Tuning an antibody against a DUF4286 family protein

The target is a DUF4286 family protein from Chitinophagaceae: MLIYNITMQAEWQIHDAWLLWMYETYLPYAMESGCFEKYQLVQLLETDDSEGPTYALQLYAQSKADYNRYLELYLPQIEHQSLEKWEGSLVSFATLMQVVE

The starting binder is an antibody Fv: VH: EVQLEESGGGLVTPGGSLRLSCAASGYTFSKYNMSWVRQTPEKRLEWVAFINYDGSKKSYPDTVKGRFTISRDDAKNTLYLQMSSLQSEDTAMYYCTRTNSSGFGYWGRGTTLTVSS VL: QAVVTQESALTTSPGETVTLTCRSSTGAVTFLHFANWVQEKPDHLFTGLIGATNKRFAGVPVRFSGSLIGGKAALTITGAQTEDEAIYFCALRYNGHRVFGGGTKLTVL

The two are predicted to dock like this:
């Protein structure tokens, strides 16, 4: 089981709109790809939130093949949409993780 | 296109006060965070003030906290830096910047403050 | 207080690839330092190039890229041009404060 973890900081001015977009657009799109079994969206605590809160989206894939399929076929479109909508007010980076237990 | 134009710099004696202004154009000023950054005569850059888009959050480094106040007037598309208790170490070129979580993207051409007796 | 360290000077030639680095005194630079690269040209012309480690600001040429390499933030110029001769500053974010390095003078001969 792999976790595609996406850490995102949303500036306060976009925060409410961005969180709504995550629930109405981003998460349905990611889950409808069939590449992930479940997700968890969490907020990072004890971080610098002066410009906005930081979240981690954890997308659980059964295999490396599912993860690779998402990156090649699905991710570019939603990343493009995100960049157009939020520009520099949303910043993100990703980490691929392996479930140990 | 984003344009930022600083003004109000000059020569001040130690202990004096001065207000810098930054006129913004080419974008919706009220939607963006702003900062002041200075370059010392030694060519070092120092961040000196931050204000968020609606003015509800402000921050300063310890070197200027209590002496400098950042503010904005969205009706005039203008950013301000009120400086008091000026010291020789405050001598610098002062730049306003449009800032987001990524960093300092757009810069003005700067205005010079000299603190000298 | 955190100290940010950059090479004082580097020399390259047109068409070559050059990498500038940005080191933190507190340890490895991560994405949560939101590394920001700024270019200074004569006379006092400052332009933001890269923010949040690897995001180009609008209008910045694709030859400029940002990354993390060996616990440092890095600015890479792929196919340097003569107009890239400038001073390059990095800034790192620590608990709401941004701290600049001393700048790297890049010479393109």
């Amino acid at each position: 089981m792999l976790i595609y973890n996406i850490t995102m900081q949303a500036e306060w001015q976009i925060h409410d709109a961005w969180l709504l977009w995550m629930y109405e657009t981003y998460l349905p799109y990611a889950m409808e790809s069939g590449c992930f079994e479940k997700y968890q969206l969490v907020q990072l605590l004890e971080t610098d939130d002066s410009e906005g809160p930081t979240y981690a989206l954890q997308l659980y894939a059964q295999s490396k093949a599912d993860y690779n399929r998402y990156l090649e076929l699905y991710l570019p479109q939603i990343e493009h949409q995100s960049l157009e909508k939020w520009e520099g007010s949303l910043v993100s980076f990703a980490t691929l993780m392996q479930v140990v237990e | 296109e984003v344009q930022l134009e600083e003004s109000g710099g000059g020569l001040v004696t130690p202990g004096g006060s001065l207000r810098l202004s930054c006129a913004a154009s080419g974008y919706t000023f009220s939607k963006y965070n702003m900062s002041w950054v200075r370059q010392t005569p030694e060519k070092r850059l120092e961040w000196v003030a931050f204000i968020n888009y609606d003015g509800s959050k402000k921050s300063y480094p310890d070197t200027v906290k209590g002496r400098f106040t950042i503010s904005r007037d969205d009706a005039k598309n203008t950013l301000y830096l009120q400086m008091s208790s000026l010291q020789s170490e405050d001598t610098a070129m002062y730049y306003c910047t449009r800032t987001n979580s990524s960093g300092f993207g757009y810069w003005g051409r700067g205005t010079t403050l000299t603190v000298s007796s | 207080q955190a100290v940010v360290t950059q090479e004082s000077a580097l020399t390259t030639s047109p068409g070559e690839t050059v990498t500038l680095t940005c080191r933190s005194s507190t340890g490895a630079v991560t994405f949560l330092h939101f590394a920001n690269w700024v270019q200074e040209k004569p006379d006092h012309l400052f332009t933001g190039l890269i923010g949040a480690t690897n995001k180009r600001f609008a209008g910045v040429p694709v030859r400029f890229s940002g990354s993390l390499i060996g616990g440092k933030a890095a600015l890479t110029i792929t196919g340097a041009q003569t107009e890239d001769e400038a001073i390059y500053f990095c800034a790192l974010r620590y608990n709401g404060h941004r701290v600049f390095g001393g700048g790297t003078k890049l010479t393109v001969l």

Antibody residues carry H: for the heavy chain or L: for the light chain, and target residues have no prefix. Numbering runs sequentially along each chain. All structures and effects on binding here are computational predictions, not measurements.

The site combines a strand surface bearing Gln9, Val91 and Phe93 with loops carrying the acidic Glu11, Asp48, Asp49 and Glu51. Trp12 and Gln13 lie in a helix. The starting light chain covers the hydrophobic Val91 and Phe93 and meets Asp48 and Glu51 with arginines, while the heavy chain reaches Glu11, Glu51 and the helix. Each variant is built on, and compared with, the best design so far, called the parent.

Variant 1 combines L:p.Phe31Leu and L:p.Arg93Lys. In the parent, L:Phe31 in CDR-L1 rests on Phe93, while L:Arg93 in CDR-L3 hydrogen-bonds to Gln9 and forms salt bridges with Asp48 and Glu51. Predicted affinity falls. The complex cannot be modelled reliably, so neither mutation can be singled out.

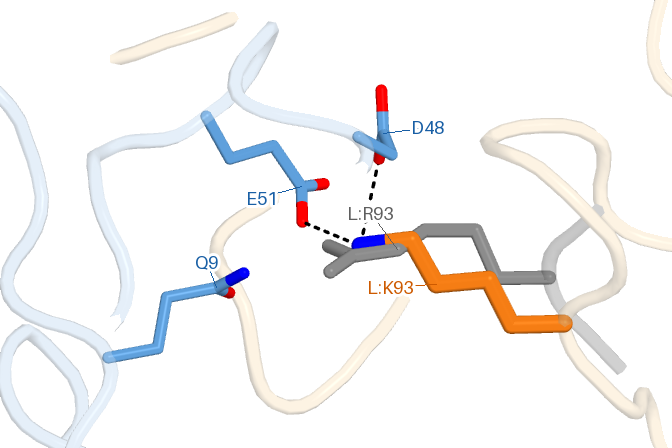
L:p.Arg93Lys beside Gln9, Asp48 and Glu51, with the old side chain gray, the new one orange and target residues blue. In every panel, a dashed line is a polar contact in that particular model; only those that persist from model to model count as bonds in the text.

Variant 2 carries H:p.Lys58Thr and H:p.Ser101Phe. H:Lys58 has no consistent contact, but H:Ser101 in CDR-H3 touches Val91 and hydrogen-bonds to Gln9 and Glu11, with backbone bonds to Glu11 and Glu51. The pair is computed to be unfavorable. No dependable pose emerges; phenylalanine may be too bulky for the serine's place.

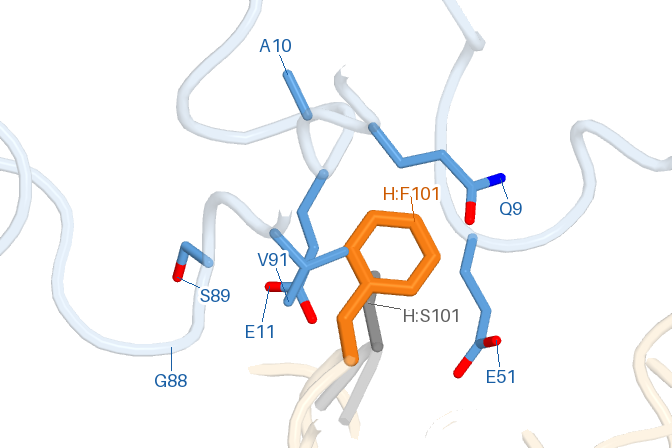
H:p.Ser101Phe among Gln9, Glu11, Glu51 and Val91.

Variant 3 makes L:p.Phe34His and L:p.Arg98Leu. L:Phe34 lies against Gln9 and Val91, and L:Arg98 forms a salt bridge with Glu51. Predicted binding is reduced. The geometry is uncertain, but leucine cannot pair with an acid, which may contribute.

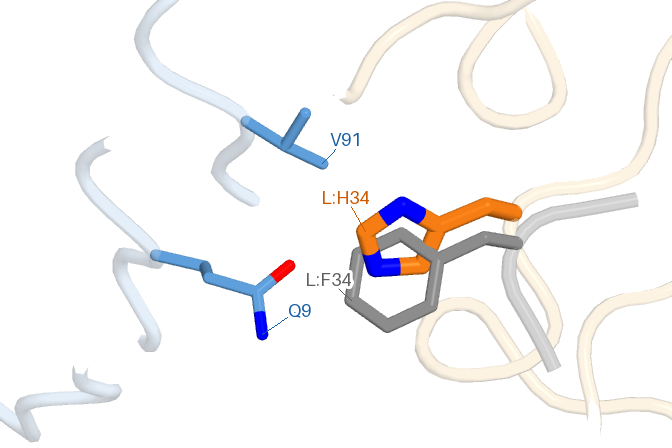
L:p.Phe34His beside Gln9 and Val91.

Variant 4 changes the same residues with L:p.Phe34Tyr and L:p.Arg98Lys, and adds L:p.Gly96Asn, where glycine makes a backbone hydrogen bond to Asp48. Predicted binding is essentially unchanged, and the parent stays. L:Tyr34 keeps Val91 but leaves Gln9, L:Asn96 only grazes Asp48 and Ser50, and L:Lys98 hardly reaches Glu51. New packing between H:Phe50 and Ser50 may offset these losses.

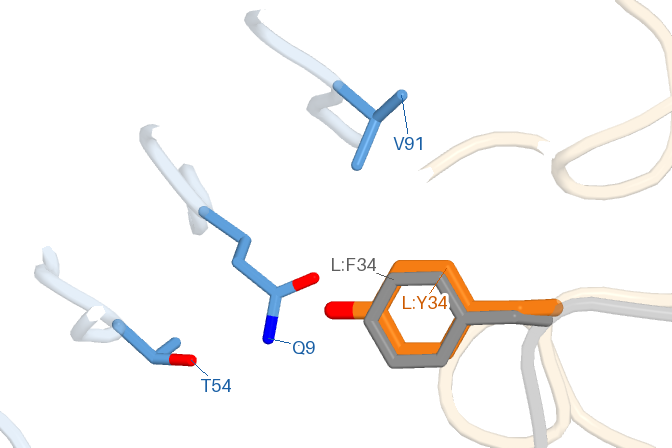
L:p.Phe34Tyr with Gln9, Thr54 and Val91.

Variant 5 introduces H:p.Asn33Asp and L:p.Phe31Asp. H:Asn33 in CDR-H1 brushes Glu11, and L:Phe31 contacts Phe93. The modelled interface deteriorates, leaving no trustworthy pose. One new carboxylate could repel Glu11, and the other is a poor partner for an aromatic ring.

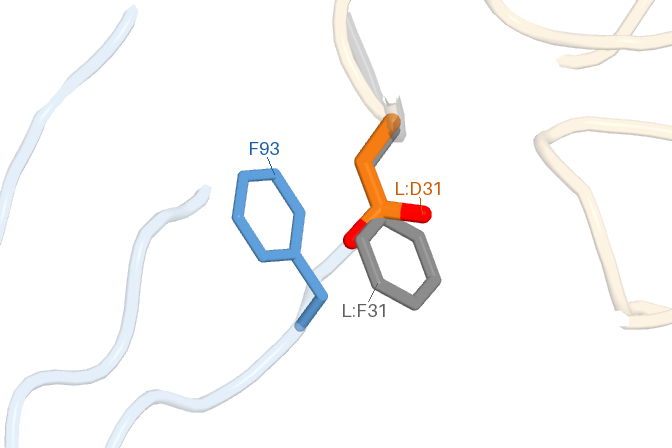
L:p.Phe31Asp near Phe93, overlaid on the parent's pose.

Variant 6 alters CDR-H2 with H:p.Tyr53Leu and H:p.Lys57Asn, whose original side chains lean on Gln13 and Trp12, respectively. Predicted affinity drops. The antibody's placement is unresolved, though the shorter replacements plausibly fail to reach the helix.

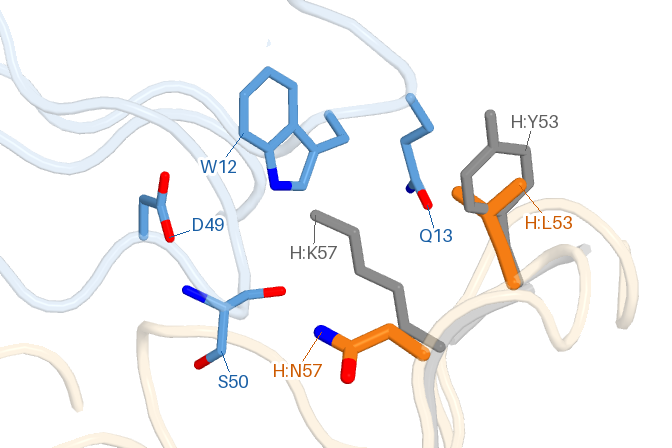
H:p.Tyr53Leu and H:p.Lys57Asn near Trp12, Gln13, Asp49 and Ser50, overlaid on the parent's pose.

Variant 7 brings together H:p.Ser101Thr, L:p.Phe31Gln and L:p.Asn95Gly. These replace the serine bonded to Gln9 and Glu11, the ring on Phe93, and an asparagine skimming Asp48. Predicted affinity holds about level, and nothing is carried forward. H:Thr101 keeps most of serine's contacts but only packs against Gln9, which L:Phe34 no longer touches. L:Gln31 still meets Phe93, so that contact apparently does not require a ring.

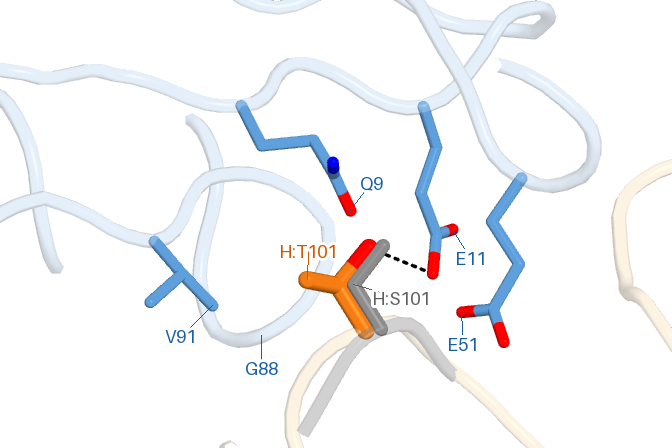
H:p.Ser101Thr among Gln9, Glu11, Glu51 and Val91.

Variant 8 isolates L:p.Arg93Lys, at the arginine that engages Gln9, Asp48 and Glu51. The mutation is computed to be roughly neutral, and the parent is retained. Lysine preserves the salt bridges, though the bond to Gln9 and the H:Ser101 backbone bond to Glu51 disappear. Charge seems to be what matters here, which points to L:p.Phe31Leu, alone or in combination, as the liability in variant 1.

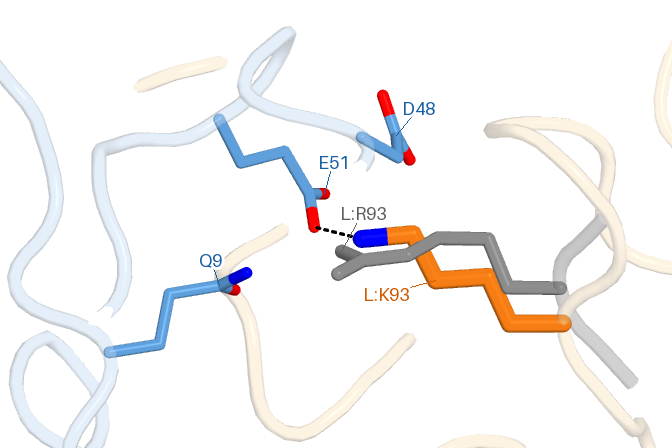
L:p.Arg93Lys facing Gln9, Asp48 and Glu51.

Variant 9 makes only H:p.Ser101Pro, at the serine bonded to Gln9, Glu11 and Glu51. Predicted binding is reduced, with no reliable structure to inspect. Proline has neither a hydroxyl nor a backbone NH, and this parent may be unable to compensate.

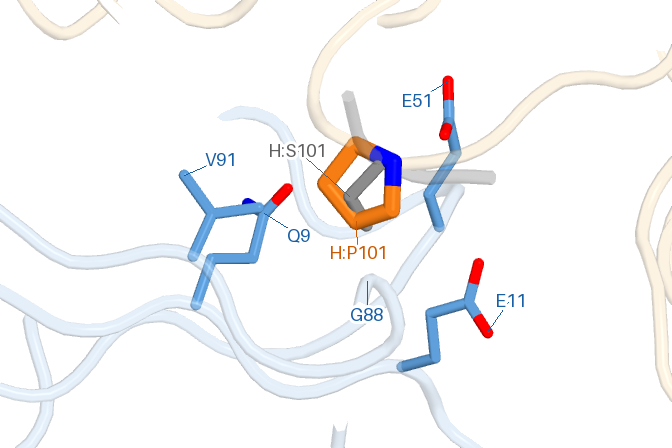
H:p.Ser101Pro among Gln9, Glu11, Glu51 and Val91.

Variant 10 pairs H:p.Phe50Tyr with L:p.Arg93Asp. H:Phe50 sits against Glu51, which is also a salt-bridge partner of L:Arg93. Predicted affinity declines. The pose is uncertain, but an acid facing Asp48 and Glu51 is a likely source of repulsion.

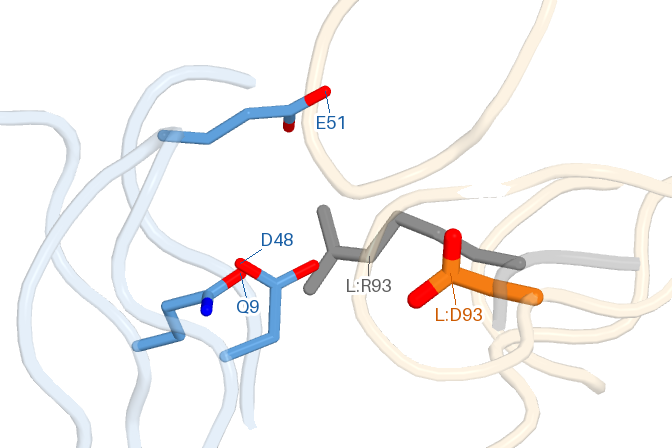
L:p.Arg93Asp facing Gln9, Asp48 and Glu51.

Variant 11 combines L:p.Phe34Tyr, L:p.Lys55Arg and L:p.Arg93Lys. L:Lys55 in CDR-L2 scarcely contacts Ser92, while L:Phe34 covers Gln9 and Val91 and L:Arg93 engages Gln9 and the acidic loop. The modelled interface improves, and this becomes the parent. L:Arg55 hydrogen-bonds to the backbone of Leu90, while L:Tyr34 and L:Lys93 behave as in variants 4 and 8. Arginine's long reach is a plausible explanation, although no variant isolates it.

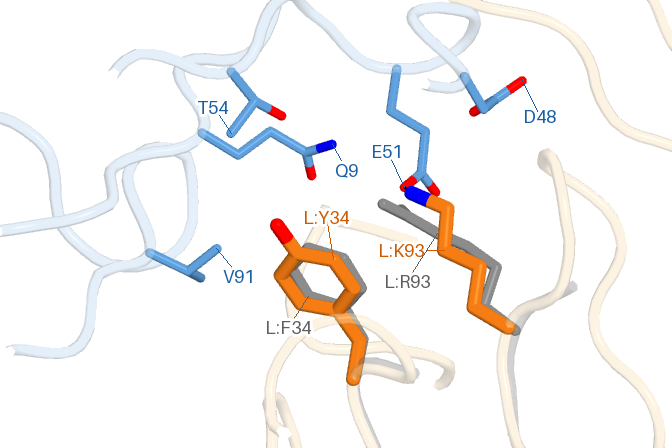
L:p.Arg93Lys and L:p.Phe34Tyr with Gln9, Asp48, Glu51 and Val91.

Variant 12 applies H:p.Ser101Pro and L:p.Leu32Ala. The serine still bonds to Gln9 and Glu11, though no longer to Glu51, and L:Leu32 touches Phe93. Predicted affinity rises sharply, and both mutations are kept. H:Pro101 nestles against Glu11, Ser89 and Val91, and L:Ala32 still reaches Phe93, now joined by L:Tyr34. H:Asn33 gains a hydrogen bond to Glu11, as does L:Lys93 to Gln9.

Neighbors thus appear to take over serine's polar role. Proline alone is computed to be unfavorable in variant 9, so its value probably depends on the smaller L:Ala32, the inherited mutations, or both.

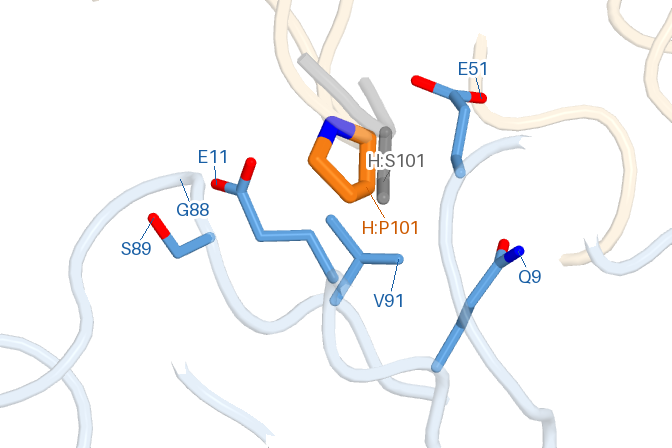
H:p.Ser101Pro with Gln9, Glu11, Ser89 and Val91.

Variant 13 carries H:p.Lys57Gln and L:p.Ala52Ile. In this parent, H:Lys57 lies along Trp12 and Ser50 and forms a salt bridge with Asp49, while L:Ala52 touches Val91. Predicted binding is greatly reduced, and no convincing pose is found. Lost charge, crowding at Val91, or both could be responsible.

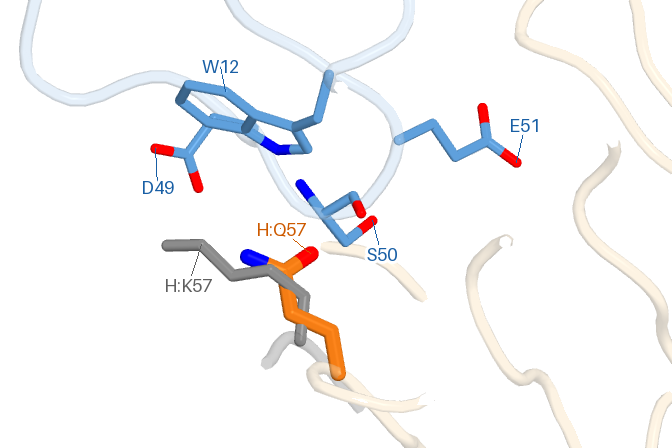
H:p.Lys57Gln near Trp12, Asp49, Ser50 and Glu51.

Variant 14 makes the single mutation H:p.Asn33Ser, where asparagine hydrogen-bonds to Glu11. It is computed to be favorable and joins the parent. Serine bonds to the same residue, so the contacts do not explain the gain; the smaller side chain may simply fit more easily.

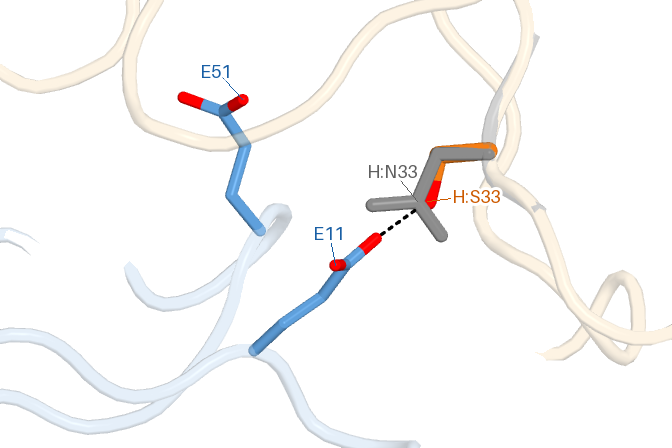
H:p.Asn33Ser beside Glu11 and Glu51.

Variant 15 couples H:p.Ser59Arg with L:p.Lys93Asp. H:Ser59 grazes Ser50, while L:Lys93 bonds to Gln9 and pairs with Glu51. The modelled interface deteriorates badly. H:Arg59 gains a salt bridge with Asp48 and a hydrogen bond to Ser50, but L:Asp93 puts negative charge beside Glu51, and H:Pro101 loses Ser89. The charge reversal probably outweighs the new contacts, consistent with variant 10.

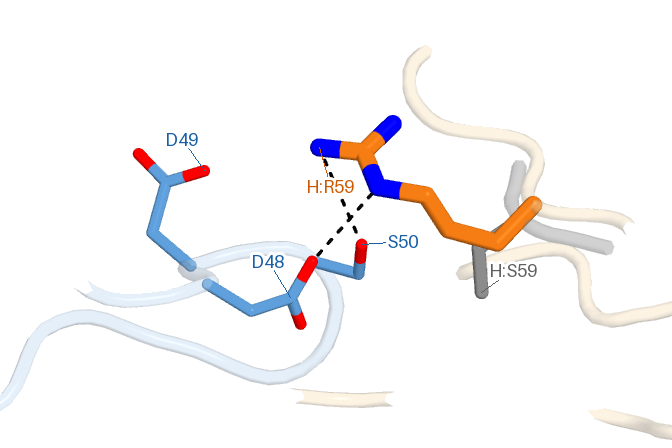
H:p.Ser59Arg near Asp48, Asp49 and Ser50.

Variant 16 introduces H:p.Ser33Lys and H:p.Pro101Gln. Both original residues contact Glu11, and the proline also meets Ser89 and Val91. Predicted affinity falls steeply, and the complex has no well-defined arrangement. Although lysine complements Glu11 in charge, there may be too little room for these longer side chains.

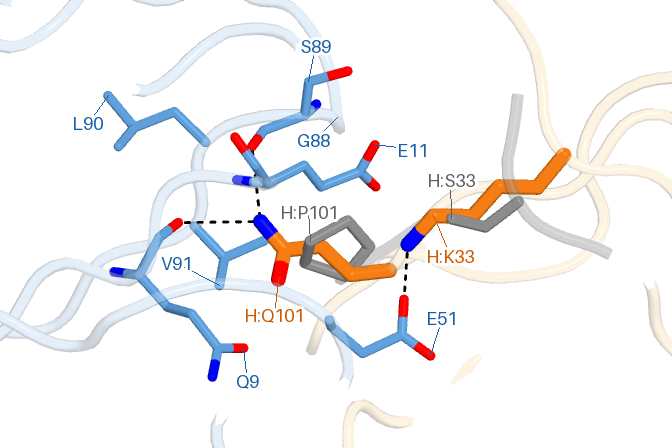
H:p.Ser33Lys and H:p.Pro101Gln among Gln9, Glu11, Glu51, Ser89 and Val91.

Variant 17 makes H:p.Tyr32His and L:p.Tyr34Ile. H:Tyr32 has no persistent target contact, whereas L:Tyr34 covers Val91 and Phe93. Predicted binding is improved, and both mutations are kept. H:His32 likewise makes no lasting contact, L:Ile34 touches only Val91, and L:Ala52 loses Val91. Isoleucine may suit the valine's shape, but the contacts do not account for the gain, and neither mutation is tested alone.

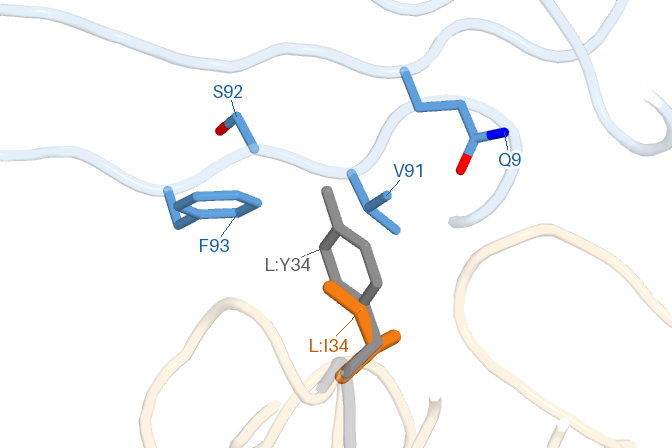
L:p.Tyr34Ile beside Gln9, Val91, Ser92 and Phe93.

Variant 17 is the best design overall, with predicted binding far better than that of the start: VH: EVQLEESGGGLVTPGGSLRLSCAASGYTFSKHSMSWVRQTPEKRLEWVAFINYDGSKKSYPDTVKGRFTISRDDAKNTLYLQMSSLQSEDTAMYYCTRTNPSGFGYWGRGTTLTVSS VL: QAVVTQESALTTSPGETVTLTCRSSTGAVTFAHIANWVQEKPDHLFTGLIGATNRRFAGVPVRFSGSLIGGKAALTITGAQTEDEAIYFCALKYNGHRVFGGGTKLTVL

It carries H:p.Tyr32His, H:p.Asn33Ser, H:p.Ser101Pro, L:p.Leu32Ala, L:p.Phe34Ile, L:p.Lys55Arg and L:p.Arg93Lys, and its interface is modelled with confidence.

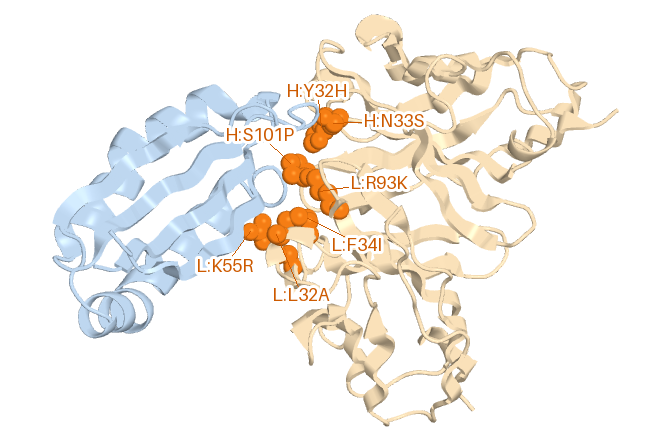
The final complex, with the target pale blue, the binder pale orange and side chains that differ from the start as orange spheres.

Against this target, the predictions favor positive charge facing the acidic loop: L:Lys93 and L:Arg98 at Glu51, and H:Lys57 at Asp49. Lysine and arginine both serve at L:93. Around Glu11 they favor compact residues, with H:Ser33 supplying a hydrogen bond and H:Pro101 supplying packing, though proline needs suitable surroundings.

On the strand they favor hydrophobic cover, with L:Phe31 and the small L:Ala32 on Phe93 and L:Ile34 on Val91. Completing the interface, L:Arg55 rests on Leu83 and bonds to the backbones of Glu87 and Leu90, H:Asn100 and H:Ser102 meet Gly88, H:Phe50 covers Ser50 and Glu51, and H:Tyr53 lies against Trp12 and Gln13.

The predictions argue against acids near the target's carboxylates, especially at L:93, against large side chains at H:33, H:101 and L:52, and against removing the charge at H:57 or L:98. These cautions come from combined mutations, so each remains an inference.